A leucine on a helix of the target, the methylated-DNA-(protein)-cysteine S-methyltransferase DNA binding protein, marked the site studied here, next to a loop rich in glycine and polar residues. The binder was a helical minibinder of 92 residues. All structures were computed, and every effect reflects a prediction model's scoring of the interface, not a measurement.

Target sequence: MQQEPDEFAELVLEVAERIPPGRVLSYGDVAELLGRGGPRQVGRVMARWGGGVPWWRVIRADGSPPPGHEVRALQEYLAEGTPLGQDGTRVDMRRARWDGRS

Starting binder: PPLSPEERERREREEASGKIKIQLLRVLAAIVRTADEEQRKIIAEFAGIVDKMSFDEAMYYLKEVIKIHEIGDTEKIKKDLKKLLEDLIKAQ

Predicted complex (target, then binder):
Amino acid sequence: MQQEPDEFAELVLEVAERIPPGRVLSYGDVAELLGRGGPRQVGRVMARWGGGVPWWRVIRADGSPPPGHEVRALQEYLAEGTPLGQDGTRVDMRRARWDGRS
Amino acid sequence: PPLSPEERERREREEASGKIKIQLLRVLAAIVRTADEEQRKIIAEFAGIVDKMSFDEAMYYLKEVIKIHEIGDTEKIKKDLKKLLEDLIKAQ
Repeated sequence: MQQEPDEFAELVLEVAERIPPGRVLSYGDVAELLGRGGPRQVGRVMARWGGGVPWWRVIRADGSPPPGHEVRALQEYLAEGTPLGQDGTRVDMRRARWDGRS
Repeated sequence: PPLSPEERERREREEASGKIKIQLLRVLAAIVRTADEEQRKIIAEFAGIVDKMSFDEAMYYLKEVIKIHEIGDTEKIKKDLKKLLEDLIKAQ
């Protein structure tokens, strides 16, 4: 039974930790930044191992936070000044996407 | 598997509370889209307390924040949100 993240999972978590407050990446953006994997694999890593990193900053491409965690995610977006969409349920990805630089 | 009547009622209350808290955060998010920096800080502090609210508190503040949002005057919205936040903090 796997009790610790493998190398790919560690890379995903490292990217998540580097996203600045107020910025986000999609699961696909993370995979592209790493040059490996895909959005499903990134999503699985975040679901299993993401509790210790700023998980609300790694989300679906449509701007939706992880299901079941909307209250906590919205609190963090409001605290961080993350650009939100008109209906308030999604991140405005065009404005919020991190460019991968410090 | 079926839940006991007590577990079912507790789960239903938790779900209702979560939905109200999400709606409150959504209205705050709508206000923040046009907020200046001071107003955004007030909203962020307000939002940080939402998770701690009881169901009745969340219902009350949802109603109040909706009223404020409908005002449409940026300075009045800021003033009223600040007062509402002060009341919320005192109630903690």

Binder helix 1 spanned the target helix around Leu78 and the loop from Leu84 to Thr89, while helix 2 met target Gln75 and Leu78. Each mutant was made from, and compared with, the reference, meaning the best binder so far.

The first mutant, I22D/L25M/V32F, changed Ile22, which lay against target Glu70 and Val71, Leu25, against Val71, Leu74 and Gln75, and Val32, against Leu78. It was computed to be strongly unfavorable, and no reliable pose emerged. A carboxylate beside target Glu70 may have been repelled, although the swaps were not separated.

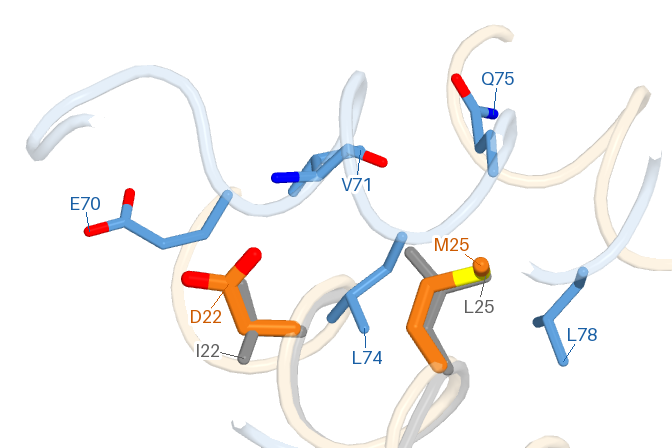
L25M and I22D, overlaid on the reference pose near target Glu70, Val71 and Leu74, with old side chains gray, new ones orange and target residues blue. Throughout, dashed lines are the polar contacts of just the one model drawn; some don't hold up in repeat predictions, and the text doesn't count them.

G18W replaced a helix 1 glycine that grazed target Val71. The swap was predicted to impair binding. The binder's placement became uncertain, perhaps because the indole lacked room.

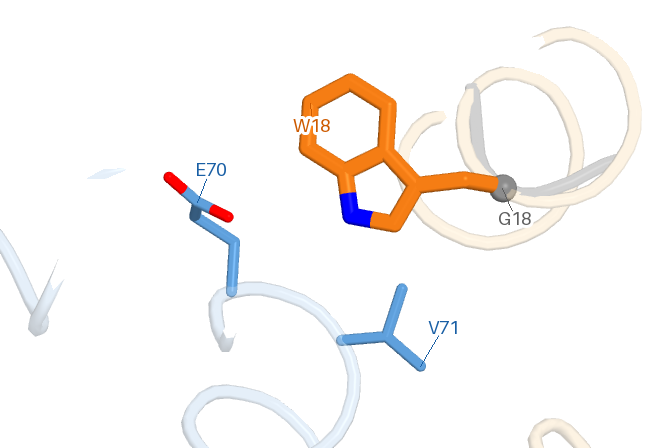
G18W beside target Glu70 and Val71.

I22R/R26K/A29V altered Ile22 along with Arg26, which hydrogen-bonded to the target Asp87 backbone and touched Thr89, and Ala29, which skimmed target Leu78, Leu84 and Gly88. This mutant was inferior by the score and could not be placed reliably. Lost hydrophobic packing or crowding at the loop could have been responsible.

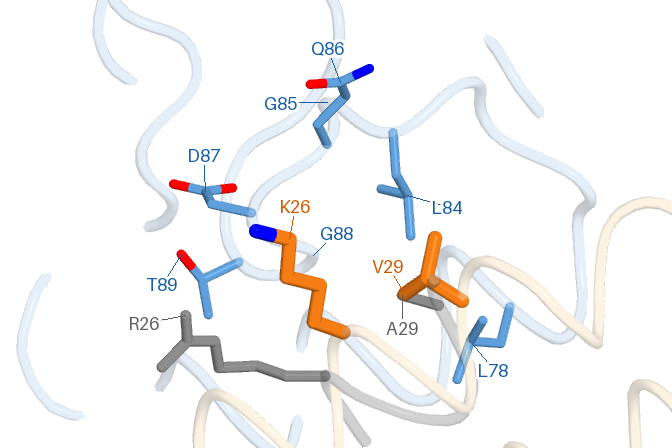
A29V and R26K near target Leu78 and the Leu84 to Thr89 loop.

In helix 2, A47M replaced an alanine that rested on target Leu78 and hydrogen-bonded through its backbone to target Gln75. The modelled interface deteriorated, leaving no dependable pose. So close an approach probably left little space for methionine.

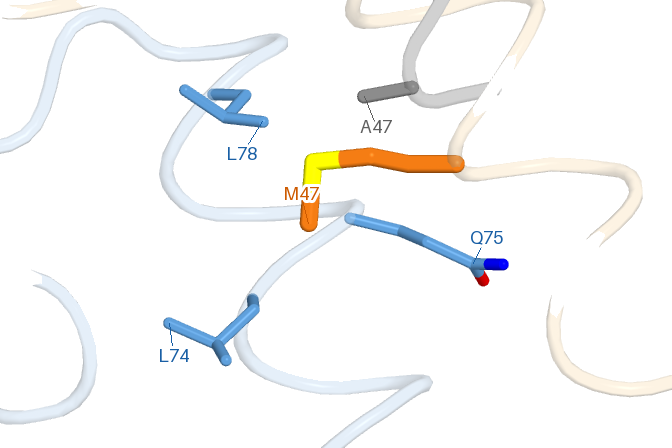
A47M with target Leu74, Gln75 and Leu78.

R40M changed a helix 2 arginine in marginal contact with target Gly81. The mutant was expected to be a weaker binder, and its pose was unresolved. That slight contact did not explain the loss.

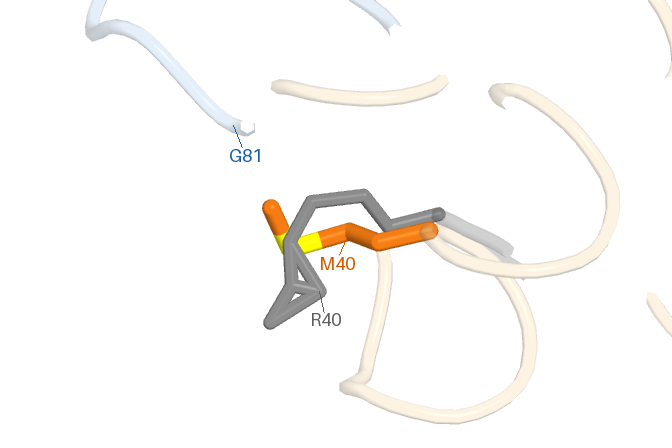
R40M near target Gly81.

R26D/R33S/A44G changed Arg26 at the loop, Ala44, which brushed target Leu78 and Ala79, and Arg33, which hydrogen-bonded to the target Leu84 backbone and lay along Gly85 and Gln86. Predicted binding was severely impaired, with no trustworthy placement. Plausible causes included lost hydrogen bonds, repulsion from target Asp87 and a helix loosened by glycine.

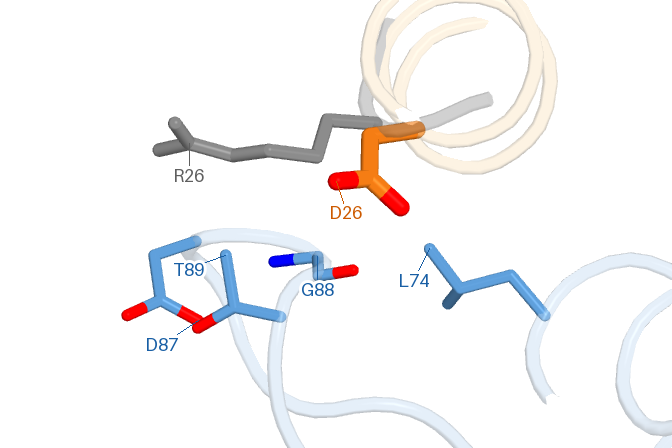
R26D, overlaid on the reference pose near target Asp87, Gly88 and Thr89.

A30Q lengthened a helix 1 alanine that had no consistent target contact. The swap was computed to be favorable and entered the reference. Gln30 hydrogen-bonded to the target Asp87 backbone, suggesting that its amide bridged a gap that alanine could not.

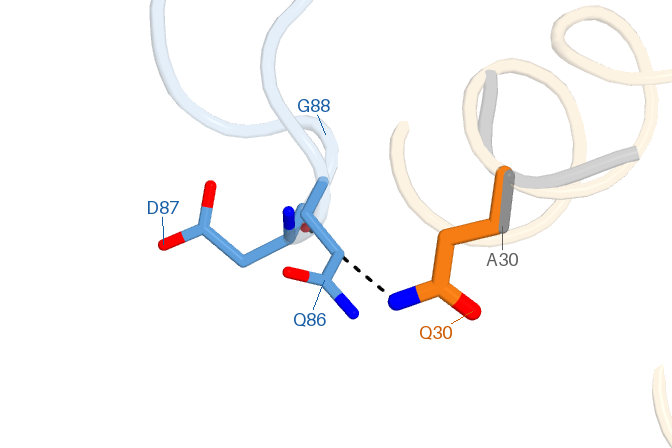
A30Q with target Gln86, Asp87 and Gly88.

R33T/I43L/G48L replaced Arg33, then lying against target Gly85 and Gln86, and the helix 2 residues Ile43 and Gly48, which lightly touched target Leu78 and Gln75, respectively. The modelled interface deteriorated sharply and the pose became uncertain. Threonine may have fallen short of the loop, or leucine may have crowded the target helix.

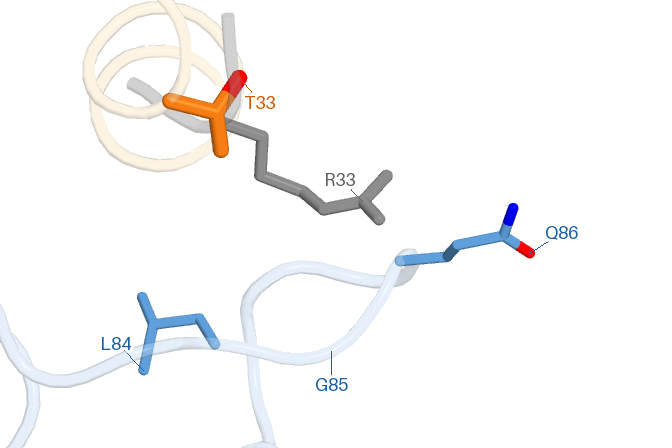
R33T beside target Leu84, Gly85 and Gln86.

L25M/R40V/I43V altered Leu25 on the target helix, Ile43 near target Leu78, and Arg40, which in this reference hydrogen-bonded to the target Ala79 backbone. A much weaker binder was expected, and no reliable complex was obtained. Valine could not supply arginine's hydrogen bond, but disturbed packing was an equally plausible cause.

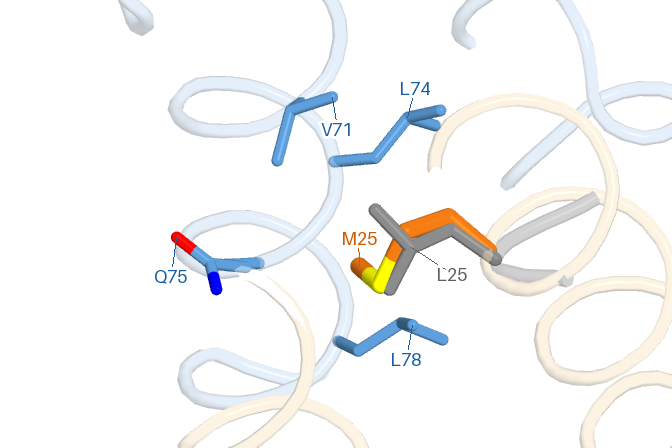
L25M, overlaid on the reference pose near target Val71, Leu74 and Gln75.

L25V/L28Y/D51H changed Leu25 together with Leu28, at the edge of target Leu78, and Asp51, which grazed target Val71 and Gln75. The mutant was far inferior by the score and lacked a settled pose. A shorter residue at 25 and a bulkier one at 28 may have spoiled the fit of helix 1.

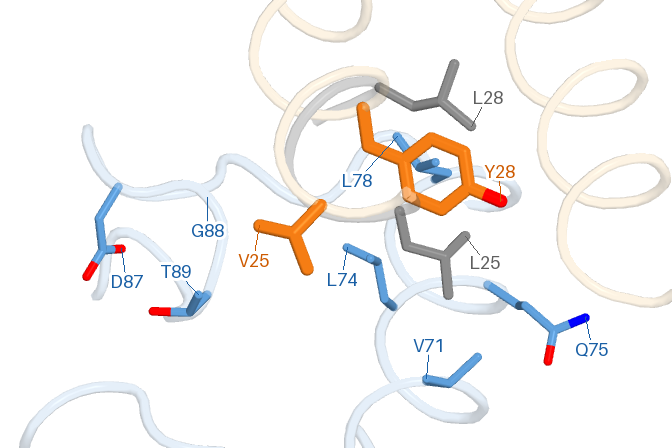
L25V and L28Y facing target Val71, Leu74, Gln75 and Leu78.

R26A/Q30R/Y60F replaced Arg26, by then resting only on target Thr89, Gln30, bonded to the target Asp87 backbone, and Tyr60 of helix 3, which had no steady target contact. The modelled interface improved greatly, and this mutant became the reference. Ala26 sat against target Gly88, Arg30 kept the backbone bond, and Phe60 stayed out of contact. Binder Asp51 gained a hydrogen bond to target Gln75, while Ile22 lost its packing with target Val71. A small residue at 26 may have let the loop settle closer, though no swap was tested alone.

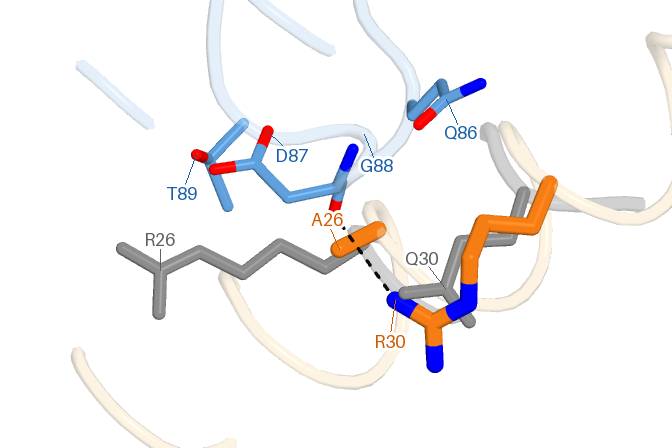
R26A and Q30R along target Gln86 to Thr89.

G18N/R30Q/D51V changed Gly18 near target Val71, Arg30 at the target Asp87 backbone, and Asp51, which touched and hydrogen-bonded to target Gln75. The combination was predicted to improve binding and was carried forward. Asn18 met Val71, Gln30 both bonded to and lay against Asp87, and Val51 kept contact with Gln75. Binder Lys21, Ile43 and Ala47 gained packing with target Val71, Leu78 and Gln75, respectively, while Gln75 lost its Leu25 contact and its bond to the Ala47 backbone. Broader packing may have outweighed the lost hydrogen bonds.

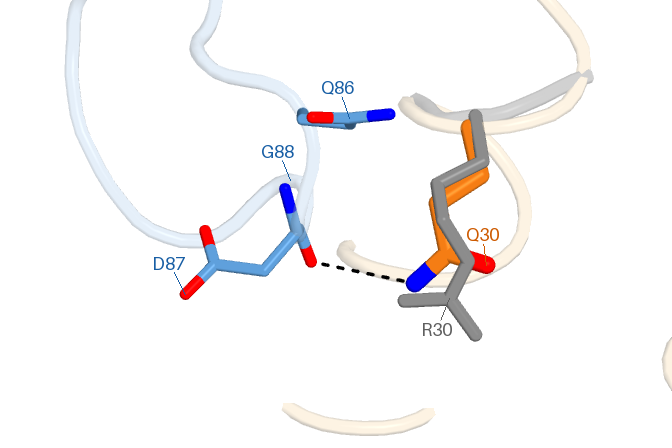
R30Q with target Gln86, Asp87 and Gly88.

Q30E exchanged the amide bonded to target Asp87 for a carboxylate. It was computed to be unfavorable. Glu30 only skimmed target Gln86 and Asp87, and binder Val32 and Ile43 lost their packing on target Leu78. Glutamate matches glutamine in size, so the likely causes were the missing hydrogen-bond donor and repulsion from Asp87.

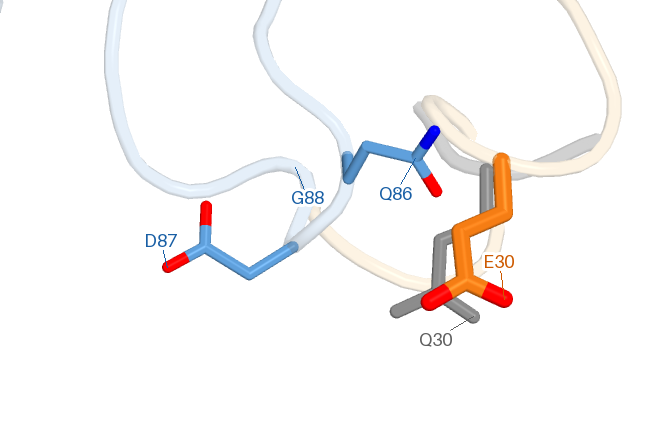
Q30E near target Gln86 and Asp87.

L28D placed an acid where leucine had lightly touched target Leu78. The mutant was expected to bind much more weakly and had no dependable placement. A charge was probably costly beside this hydrophobic patch.

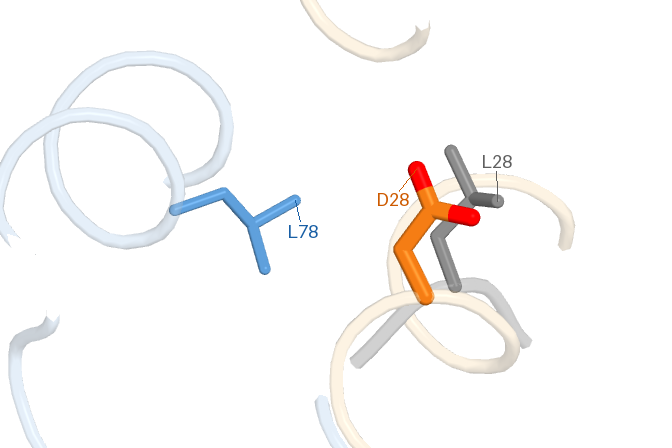
L28D beside target Leu78.

L28R gave the same leucine's position a positive charge. It was far inferior by the score, again without a reliable pose. Since both charges fared badly, Leu28 probably mattered for its hydrophobicity, perhaps also supporting the binder's own fold.

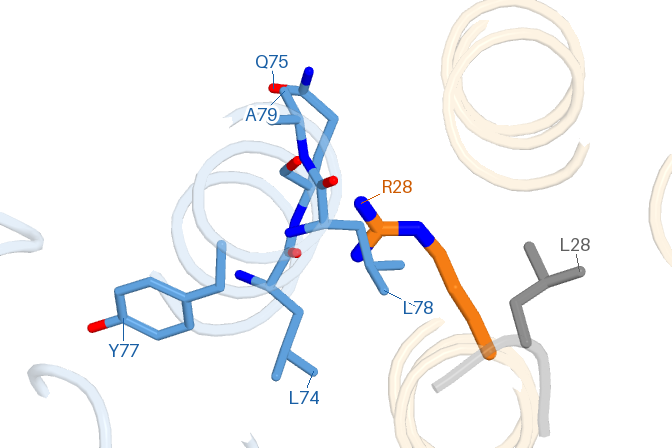
L28R, overlaid on the reference pose near target Leu74, Gln75 and Leu78.

I22V/Q30R/G48A altered Ile22 on target Glu70 and Val71, Gln30 on target Asp87, and Gly48 at the fringe of target Gln75. The score was essentially unchanged, and the reference was retained. Val22 kept only Glu70, Arg30 held Asp87 and added Gln86, and Ala48 remained peripheral. Small gains and losses may have cancelled.

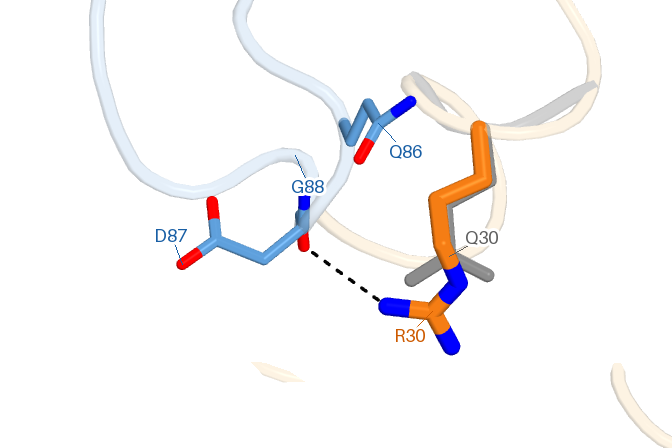
Q30R with target Gln86, Asp87 and Gly88.

A26L/R33Q/V51Y replaced Ala26 on target Gly88, Val51 on target Gln75, and Arg33, which bonded to the target Leu84 backbone and touched Gln86. The swaps were computed to be highly unfavorable, and the pose was indeterminate. Added bulk at 26 or 51, or shorter reach at 33, may have outweighed any relief of repulsion between binder Arg33 and target Arg95.

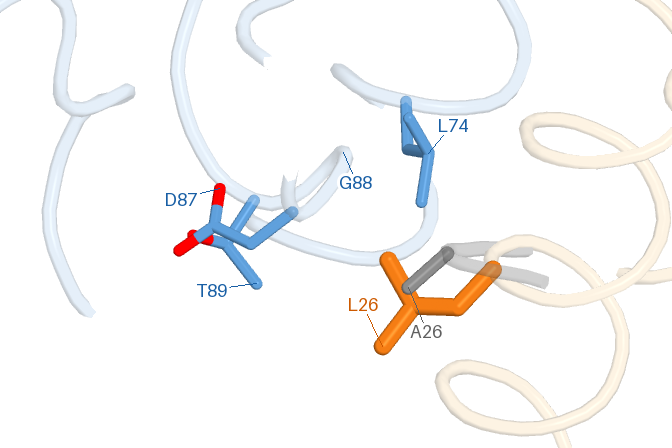
A26L near target Leu74, Asp87, Gly88 and Thr89.

The best design overall was the twelfth mutant, which carried G18N/R26A/A30Q/D51V/Y60F relative to the start. It was far superior to the starting binder by the score, and its interface was predicted with confidence.

Final binder: PPLSPEERERREREEASNKIKIQLLAVLAQIVRTADEEQRKIIAEFAGIVVKMSFDEAMFYLKEVIKIHEIGDTEKIKKDLKKLLEDLIKAQ

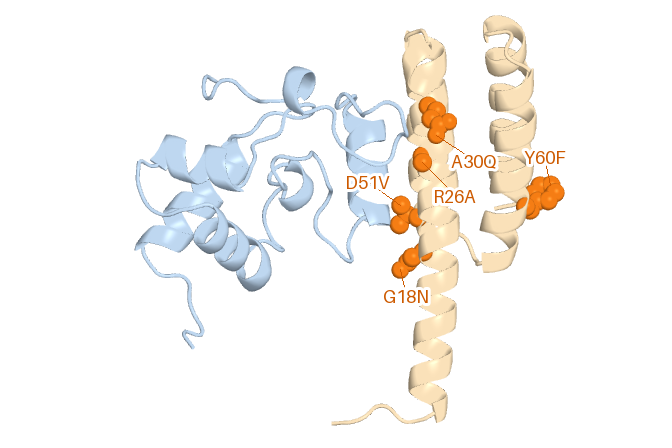
The final complex, with the target pale blue, the binder pale orange and side chains that differ from the start as orange spheres.

Against the target helix, the predictions favored a mostly aliphatic binder surface: Ile22 and Leu25 over target Val71 and its neighbors, Val32, Ile43 and a small Ala47 around target Leu78, and Val51 at target Gln75, with leucine kept at 28. At the target loop, they favored alanines at binder positions 26 and 29 and long side chains that donate hydrogen bonds to backbone, namely glutamine or arginine at 30 and arginine at 33. Single swaps argued against either charge at 28, glutamate at 30, tryptophan at 18, and methionine in place of Arg40 or Ala47. Apart from glutamine at 30, the other preferences rested on modelled contacts and combined swaps and were less certain.